# Variants of an antibody Fv against BolA

The Fv covers a mostly helical surface, with flanking loops, on the cell division protein BolA from Gammaproteobacteria.

Target sequence: MESTQIAALLESAFPDCRISVEGGDGKFMVTAVGDAFDGLNAVKRQQAVYRVLNGHISSGAIHAVTMRLSTPAEQASSSS

Starting Fv: VH: QVQLQESGPGLVKPSETLSLTCTVSGFSSGSVFDHWVRQAPGKGLEWLGVILSPDETIYNTPFTSRLTISVDTSKNQFSLKLSSVTAADTAVYYCARLTYLDEWHWGQGTLVTVSS VL: EIVLTQSPDFQSVTPKEKVTITCRASQSVGDYLHWYQQKPDQSPKLLIKHATELESGIPSRFSGSGSGTDFTLTINSLEAEDAATYYCQQDHNDPLTFGQGTKLEIK

Co-folded model of the target and the binder:
Amino acid sequence: MESTQIAALLESAFPDCRISVEGGDGKFMVTAVGDAFDGLNAVKRQQAVYRVLNGHISSGAIHAVTMRLSTPAEQASSSS
Amino acid sequence: QVQLQESGPGLVKPSETLSLTCTVSGFSSGSVFDHWVRQAPGKGLEWLGVILSPDETIYNTPFTSRLTISVDTSKNQFSLKLSSVTAADTAVYYCARLTYLDEWHWGQGTLVTVSS
Amino acid sequence: EIVLTQSPDFQSVTPKEKVTITCRASQSVGDYLHWYQQKPDQSPKLLIKHATELESGIPSRFSGSGSGTDFTLTINSLEAEDAATYYCQQDHNDPLTFGQGTKLEIK
């Protein structure tokens, strides 16, 4: 499974998010920024991403996913 | 079928550390989110915190200075340590596991009494 | 912190009657509002997830409605085994919070 395929899945599920996926060999890092995460706690944000990737996790095509999930406001606050 | 069981001392002296372990049997594939919740006698439910990974925990605000939640994946266990306990910490303590598919599994609860 | 306020705190009800319990959130939780049943000396049991989704194995007499800040749990024809305390719970925001509970008794 390629990082570009994961990015396409996530972009389709979260069309208003900026998505970046790095990695390979079943190990990936997902960075996503968007208002879709507004008001959601860390658990709910991770669940939303895992639900999109569920089929590939269960098949073994994805072994590990590290996530950085934020809103645009949270990114702006961390830089100021 | 996933099952959770709390274990630990049922009586703890004031100012000491309350320590509980939740043992999970049955298989949970994928990421899980392990919670501790308590209920004082005759009172409602109070969320204590969640562990998302060995290095990522979120605690309810009143407990941030006293509470540690940890996981031992090799034993399929997660643990709670609450330091400097008082009688106000007397409660039934529940462990609970949330899956990424919003499936909750609760332990049966264990009463911990804080008394001299 | 999101405060969940349930109404009523207590209700004594005749079997076969319809029971309605409300939960109001101090700010929007979308549909991240769940309902639990707790009987004496038992752990909480999930009834309804995401405001309206009936959990597997739960009788169809239970239903949930609402979104945002106002939510309702309905028991359409009360059975004797439904005597319990009912809690709403949100997991939209940390900390996770529960309503104060609604105790149902059978007349």

All structures are models, and the effects on binding are estimates that no experiment has tested. H: and L: mark heavy- and light-chain residues, and unprefixed residues belong to BolA. Numbering is sequential along each chain. Each trial modifies the reference, the best design so far, which is replaced only where stated.

## Trial 1: H:S31V and L:D91Q

H:Ser31 packs against and hydrogen-bonds to Tyr50, while L:Asp91 makes a salt bridge with Lys44 and a backbone hydrogen bond to Asn41. Following these changes, predicted binding is essentially unaltered. Valine keeps only the packing, and glutamine makes little contact. New contacts, H:Leu52 with Gln46 and L:His92 with Lys44, may offset the losses.

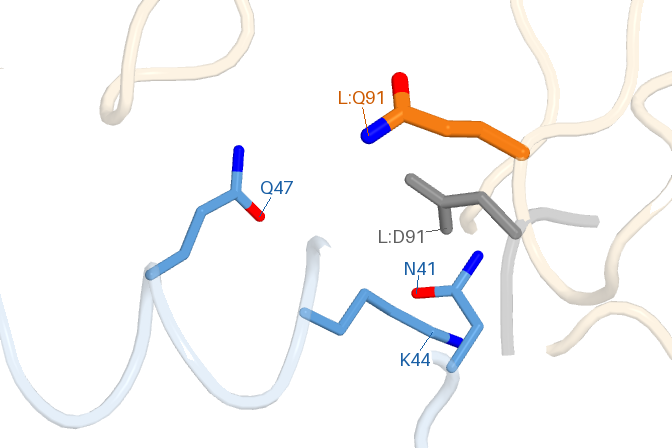
L:D91Q beside Asn41, Lys44 and Gln47, with the old side chain gray, the new one orange and target residues blue. Each close-up shows one of several predicted models, with close polar atoms joined by dashes; the text counts only contacts that most of the models share.

## Trial 2: H:L52Y and L:D94G

H:Leu52 rests on Ala42 and Val43, and L:Asp94 hydrogen-bonds to Asn41. With tyrosine and glycine, modeled binding comes out far weaker than for the reference. No reliable pose emerges. Crowding by the ring or loss of the aspartate could be responsible.

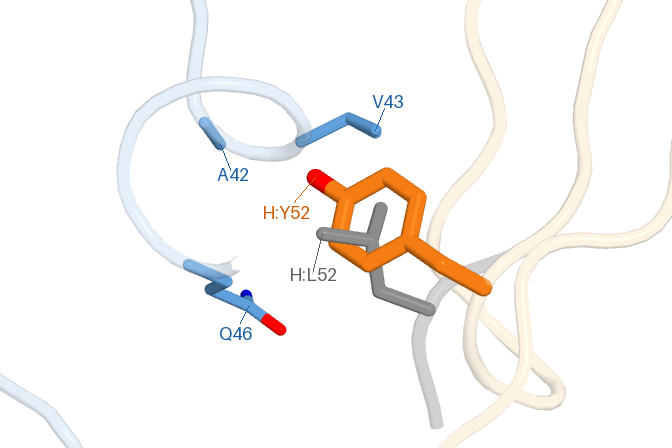
H:L52Y beside Ala42, Val43 and Gln46.

## Trial 3: H:T99Y

H:Thr99, in CDR-H3, hydrogen-bonds to Gln47 through its backbone. After H:T99Y, the predicted affinity is about the same. Tyrosine keeps that bond, which probably depends little on the side chain.

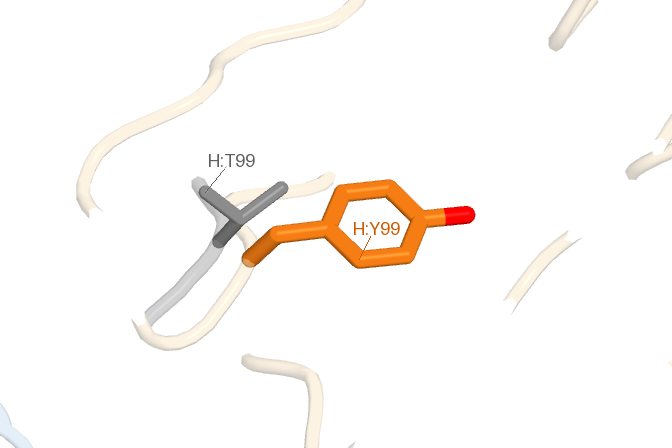
H:T99Y, with no target residue near enough to draw.

## Trial 4: H:L52S

Serine replaces the CDR-H2 leucine that covers Ala42 and Val43. For this variant, we expect weaker binding than the reference's. The binding geometry is uncertain, but a small polar side chain plausibly covers this nonpolar patch poorly.

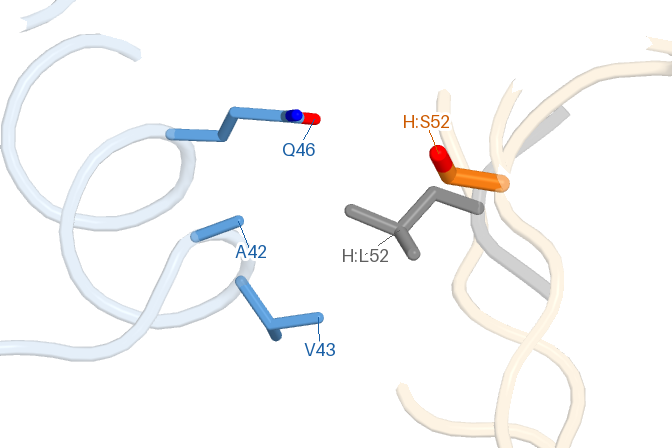
H:L52S beside Ala42, Val43 and Gln46.

## Trial 5: H:S31R and L:H92Y

H:Ser31 contacts Tyr50, while L:His92 lies against Gly39 and Leu40 and bonds to the backbones of Gly39 and Asn41. Under these changes, computed affinity goes up, and the variant becomes the reference.

Arginine retains contact with Tyr50 and adds hydrogen bonds to Gln46 and the Val65 backbone. Tyrosine keeps the packing and the Asn41 bond, while L:Asn93 takes over the bond to Gly39. Arginine's reach may help, although neither change is tested alone.

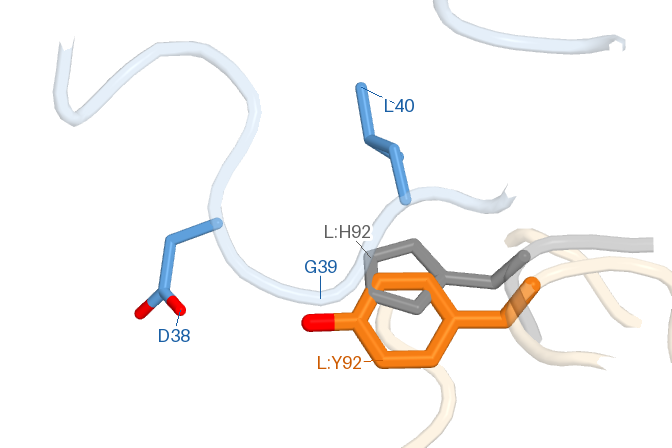
L:H92Y beside Asp38, Gly39 and Leu40.

## Trial 6: H:D102S and L:D91Y

H:Asp102 forms salt bridges with Lys44 and Arg51 and a hydrogen bond to Gln47, and L:Asp91 also pairs with Lys44. Replacing both is expected to weaken the complex greatly. The Fv cannot be placed with confidence, possibly because it loses acidic partners for this basic patch.

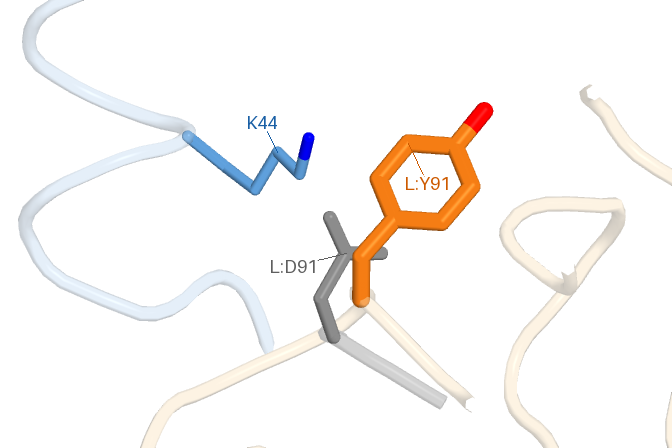
L:D91Y near Lys44, with the variant superposed on the reference pose.

## Trial 7: H:F33N and H:V50Y

H:Phe33 lies across Val43, Gln46 and Gln47, and H:Val50 also touches Val43. Following these changes, predicted binding is sharply reduced. No dependable pose is found. Asparagine may leave Val43 poorly covered, or tyrosine may crowd it.

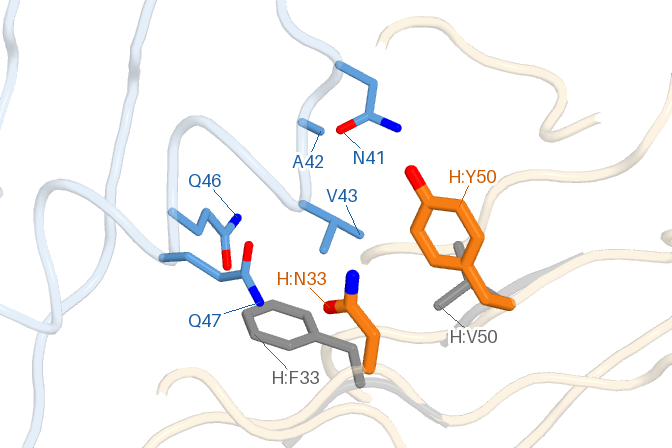
H:F33N and H:V50Y superposed on the reference pose, near Asn41, Ala42, Val43, Gln46 and Gln47.

## Trial 8: L:D94T

L:Asp94, in CDR-L3, sits against Asn41 and hydrogen-bonds to it. With threonine, computed binding comes out much weaker than for the reference. Threonine only grazes Asn41, and the contacts of L:Tyr92 with Leu40 and L:Asn93 with Gly39 disappear. The aspartate may therefore anchor this stretch of the loop.

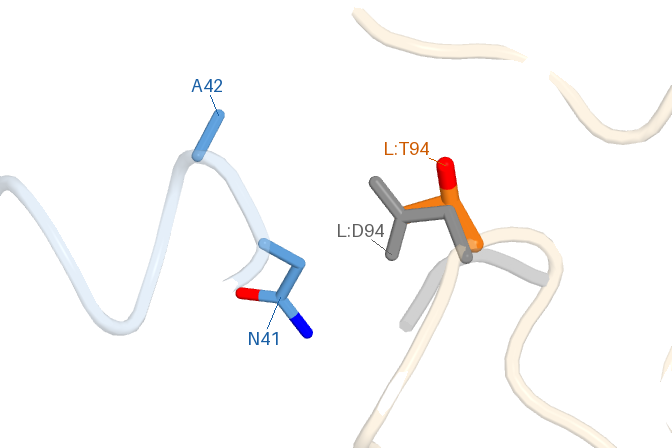
L:D94T beside Asn41 and Ala42.

## Trial 9: H:D102Q

Glutamine removes the charge of H:Asp102, which engages Lys44, Gln47 and Arg51. After this change, predicted affinity is far lower. The new residue makes only a hydrogen bond to Lys44, suggesting that a longer, neutral amide cannot stand in for the carboxylate.

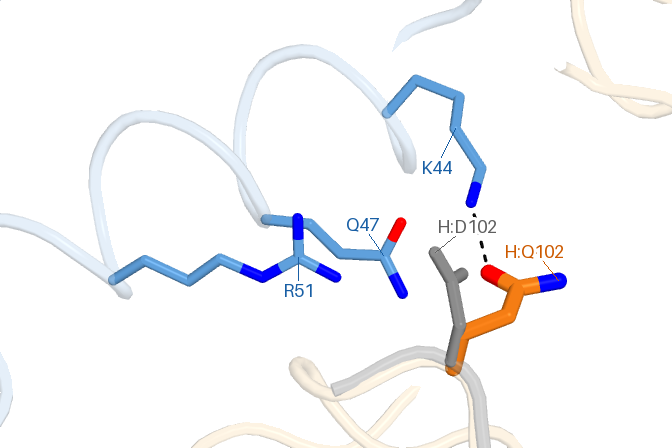
H:D102Q beside Lys44, Gln47 and Arg51.

## Trial 10: L:D94E

Glutamate lengthens the acidic side chain that bonds to Asn41. For this variant, we expect binding to be weaker than the reference's. Glutamate touches Asn41 and Ala42 but bonds to the Ala42 backbone instead, and neighboring residues lose contacts with Gly39, Leu40 and Asn41. The penalty is smaller than threonine's, so both charge and length may matter.

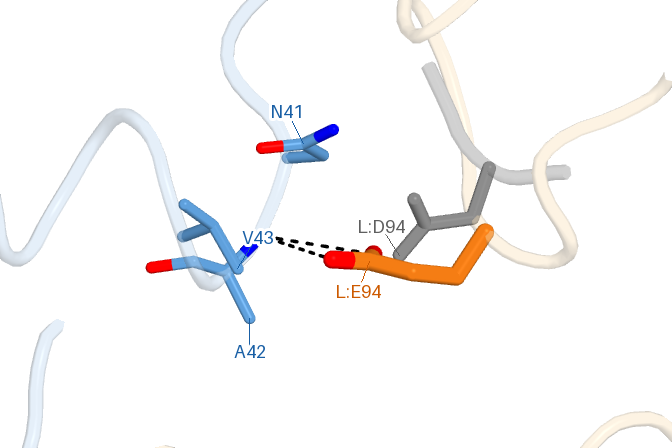
L:D94E beside Asn41, Ala42 and Val43.

## Trial 11: H:G30I, H:L52I and L:D94L

H:Gly30 scarcely reaches Tyr50, H:Leu52 covers Ala42, Val43 and Gln46, and L:Asp94 bonds to Asn41. Under these changes, modeled affinity goes down steeply, with no trustworthy pose. Given trials 8 and 10, losing the aspartate could suffice, though either isoleucine may contribute.

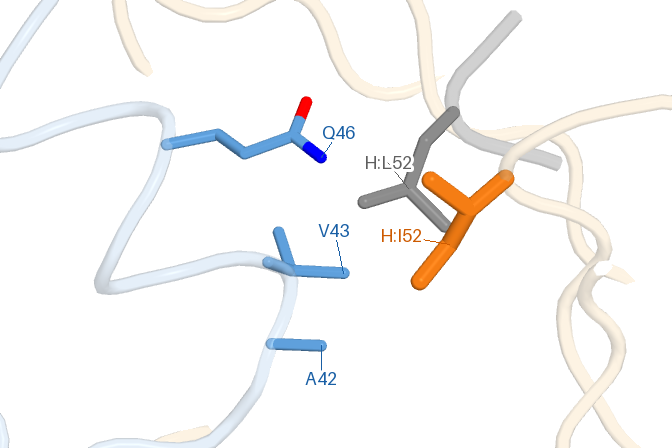
H:L52I beside Ala42, Val43 and Gln46.

## Trial 12: H:Y100H

H:Tyr100, in CDR-H3, lies along Tyr50, Arg51 and Asn54. Histidine here is expected to weaken the complex. It keeps the Tyr50 packing and the Asn54 hydrogen bond but loses contact with Arg51, probably because the smaller ring spans less of the helical surface.

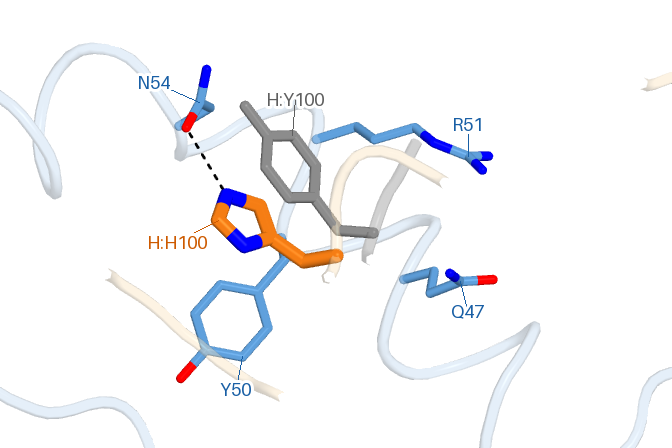
H:Y100H beside Gln47, Tyr50, Arg51 and Asn54.

## Trial 13: L:L96H

L:Leu96, in CDR-L3, has only marginal contact with Asn41. Following L:L96H, predicted binding is greatly reduced. Histidine gains a hydrogen bond to Asn41, while L:Asn93 loses its bond to Gly39. This exchange does not explain so large an effect.

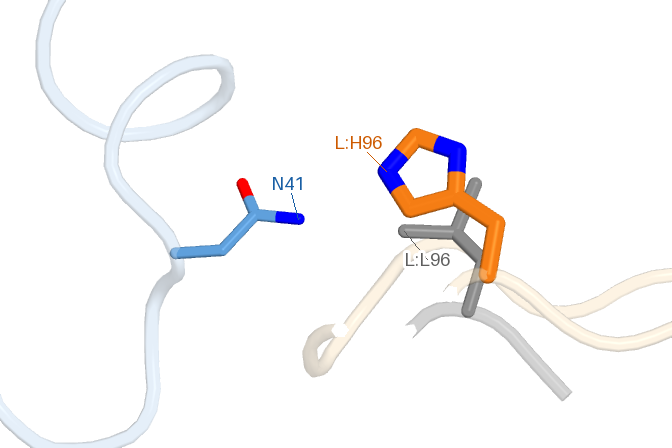
L:L96H beside Asn41.

## Trial 14: H:I58V

H:Ile58, in CDR-H2, just brushes Ala42. With valine, modeled binding comes out stronger, and this variant becomes the reference. Valine has no persistent contact with BolA, so the contacts leave the gain unexplained.

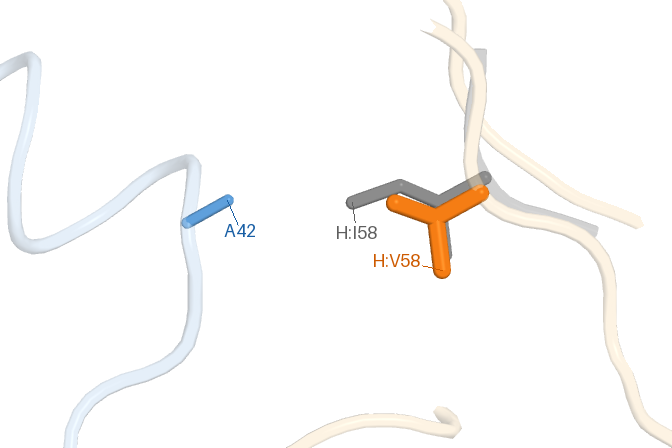
H:I58V beside Ala42.

## Trial 15: H:G30V, H:R31G and L:Y32D

In CDR-H1, H:Gly30 grazes Tyr50, and H:Arg31 bonds to Gln46, Tyr50 and Val65. In CDR-L1, L:Tyr32 rests on Leu40 and Lys44. After these changes, predicted affinity is much higher, and all three pass into the reference.

Valine packs against Ile57 and His63, glycine gives up the arginine's bonds, and L:Asp32 forms a salt bridge with Lys44 as H:Asp102 loses its own to that residue. H:Phe33 regains Tyr50, and H:Tyr100 extends to Gln47 and Ile57. Broader packing and the new charge pairing may both contribute, but their shares cannot be separated.

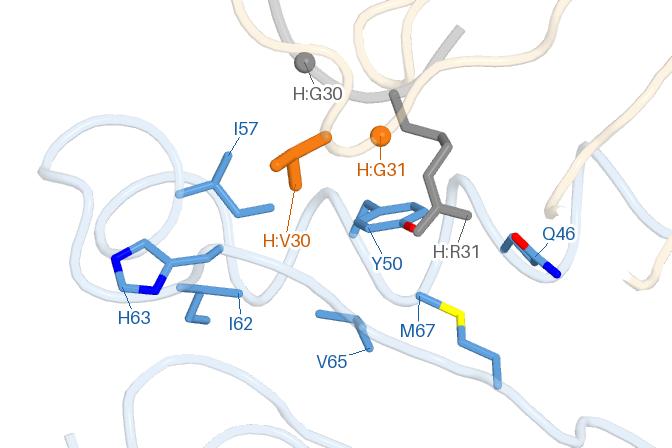
H:R31G and H:G30V near Gln46, Tyr50, Ile57, His63 and Val65.

## Trial 16: H:F33Y, H:L98N and L:L96Y

H:Phe33 covers Val43, Gln46, Gln47 and Tyr50. H:Leu98 lightly touches Val43 and Gln47, as L:Leu96 does Asn41. For this variant, we expect weaker binding than the reference's. H:Tyr33 gains a hydrogen bond to Gln46 but leaves Gln47 and Tyr50, and the other new residues make little contact. H:Tyr100 also loses Gln47 and Arg51, so lost packing may outweigh the added bond.

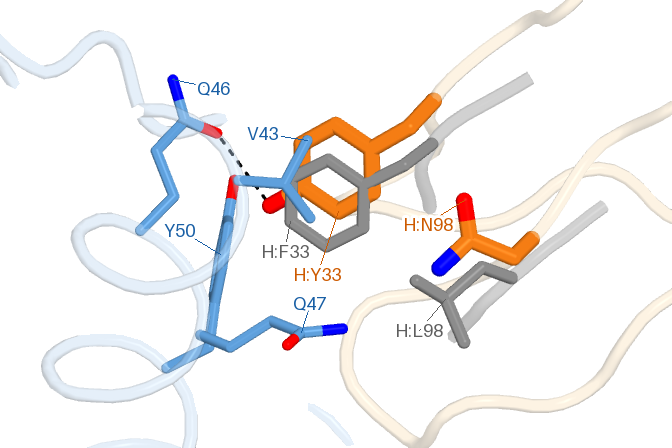
H:F33Y and H:L98N beside Val43, Gln46, Gln47 and Tyr50.

## Trial 17: H:Y100F and L:Y92H

H:Tyr100 packs along the surface from Gln47 to Ile57 and bonds to Asn54, while L:Tyr92 now only skims Gly39, Asn41 and Lys44. Under these changes, computed affinity holds roughly steady. Phenylalanine preserves the packing without the Asn54 bond, and histidine remains peripheral. Together with trial 12, this suggests that the ring of H:Tyr100 matters more than its hydroxyl.

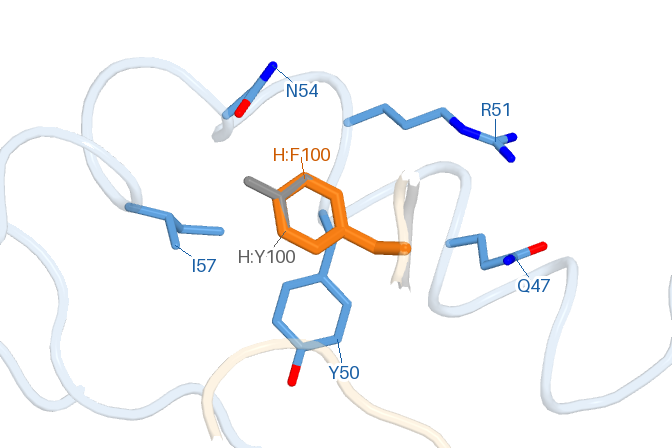
H:Y100F beside Gln47, Tyr50, Arg51, Asn54 and Ile57.

## Trial 18: H:E56F

H:Glu56, in CDR-H2, hydrogen-bonds to Gln46. Phenylalanine is expected to leave the strength of the complex about unchanged. It leans on Ala42 instead, perhaps trading a polar contact for a nonpolar one of similar value.

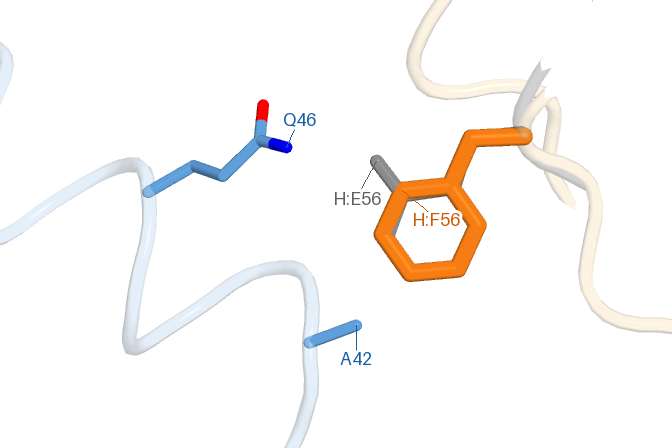
H:E56F beside Ala42 and Gln46.

## H:G30V, H:S31G, H:I58V, L:Y32D and L:H92Y together

The best design overall is that of trial 15, which differs from the start by these five changes. Its interface is modeled with confidence, and its predicted binding is far stronger than the starting Fv's.

Final Fv: VH: QVQLQESGPGLVKPSETLSLTCTVSGFSSVGVFDHWVRQAPGKGLEWLGVILSPDETVYNTPFTSRLTISVDTSKNQFSLKLSSVTAADTAVYYCARLTYLDEWHWGQGTLVTVSS VL: EIVLTQSPDFQSVTPKEKVTITCRASQSVGDDLHWYQQKPDQSPKLLIKHATELESGIPSRFSGSGSGTDFTLTINSLEAEDAATYYCQQDYNDPLTFGQGTKLEIK

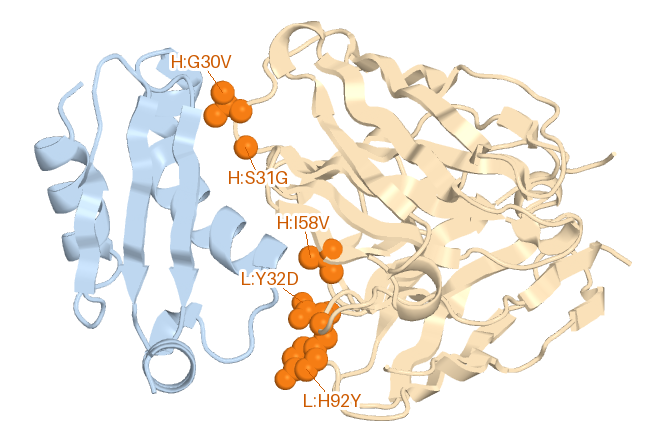
The whole complex, with BolA pale blue, the Fv pale orange and side chains that differ from the start as orange spheres.

The predictions favor acidic side chains facing BolA's basic patch, with H:Asp102 at Arg51 and L:Asp32 and L:Asp91 at Lys44, although only H:Asp102 is tested alone. Asn41 is best served by the short carboxylate of L:Asp94.

They also favor nonpolar cover: H:Phe33, H:Val50 and H:Leu52 around Val43, tyrosine or phenylalanine at H:100, and possibly H:Val30 against Ile57 and His63. Valine is preferred to isoleucine at H:58, whereas H:56 and H:99 tolerate aromatic replacements.

The changes to avoid, by these predictions, are neutralizing H:Asp102, replacing L:Asp94 even with glutamate, and putting a polar side chain in place of H:Leu52 or L:Leu96. An added hydrogen bond is not by itself a sign of better predicted binding, particularly when neighboring contacts are lost.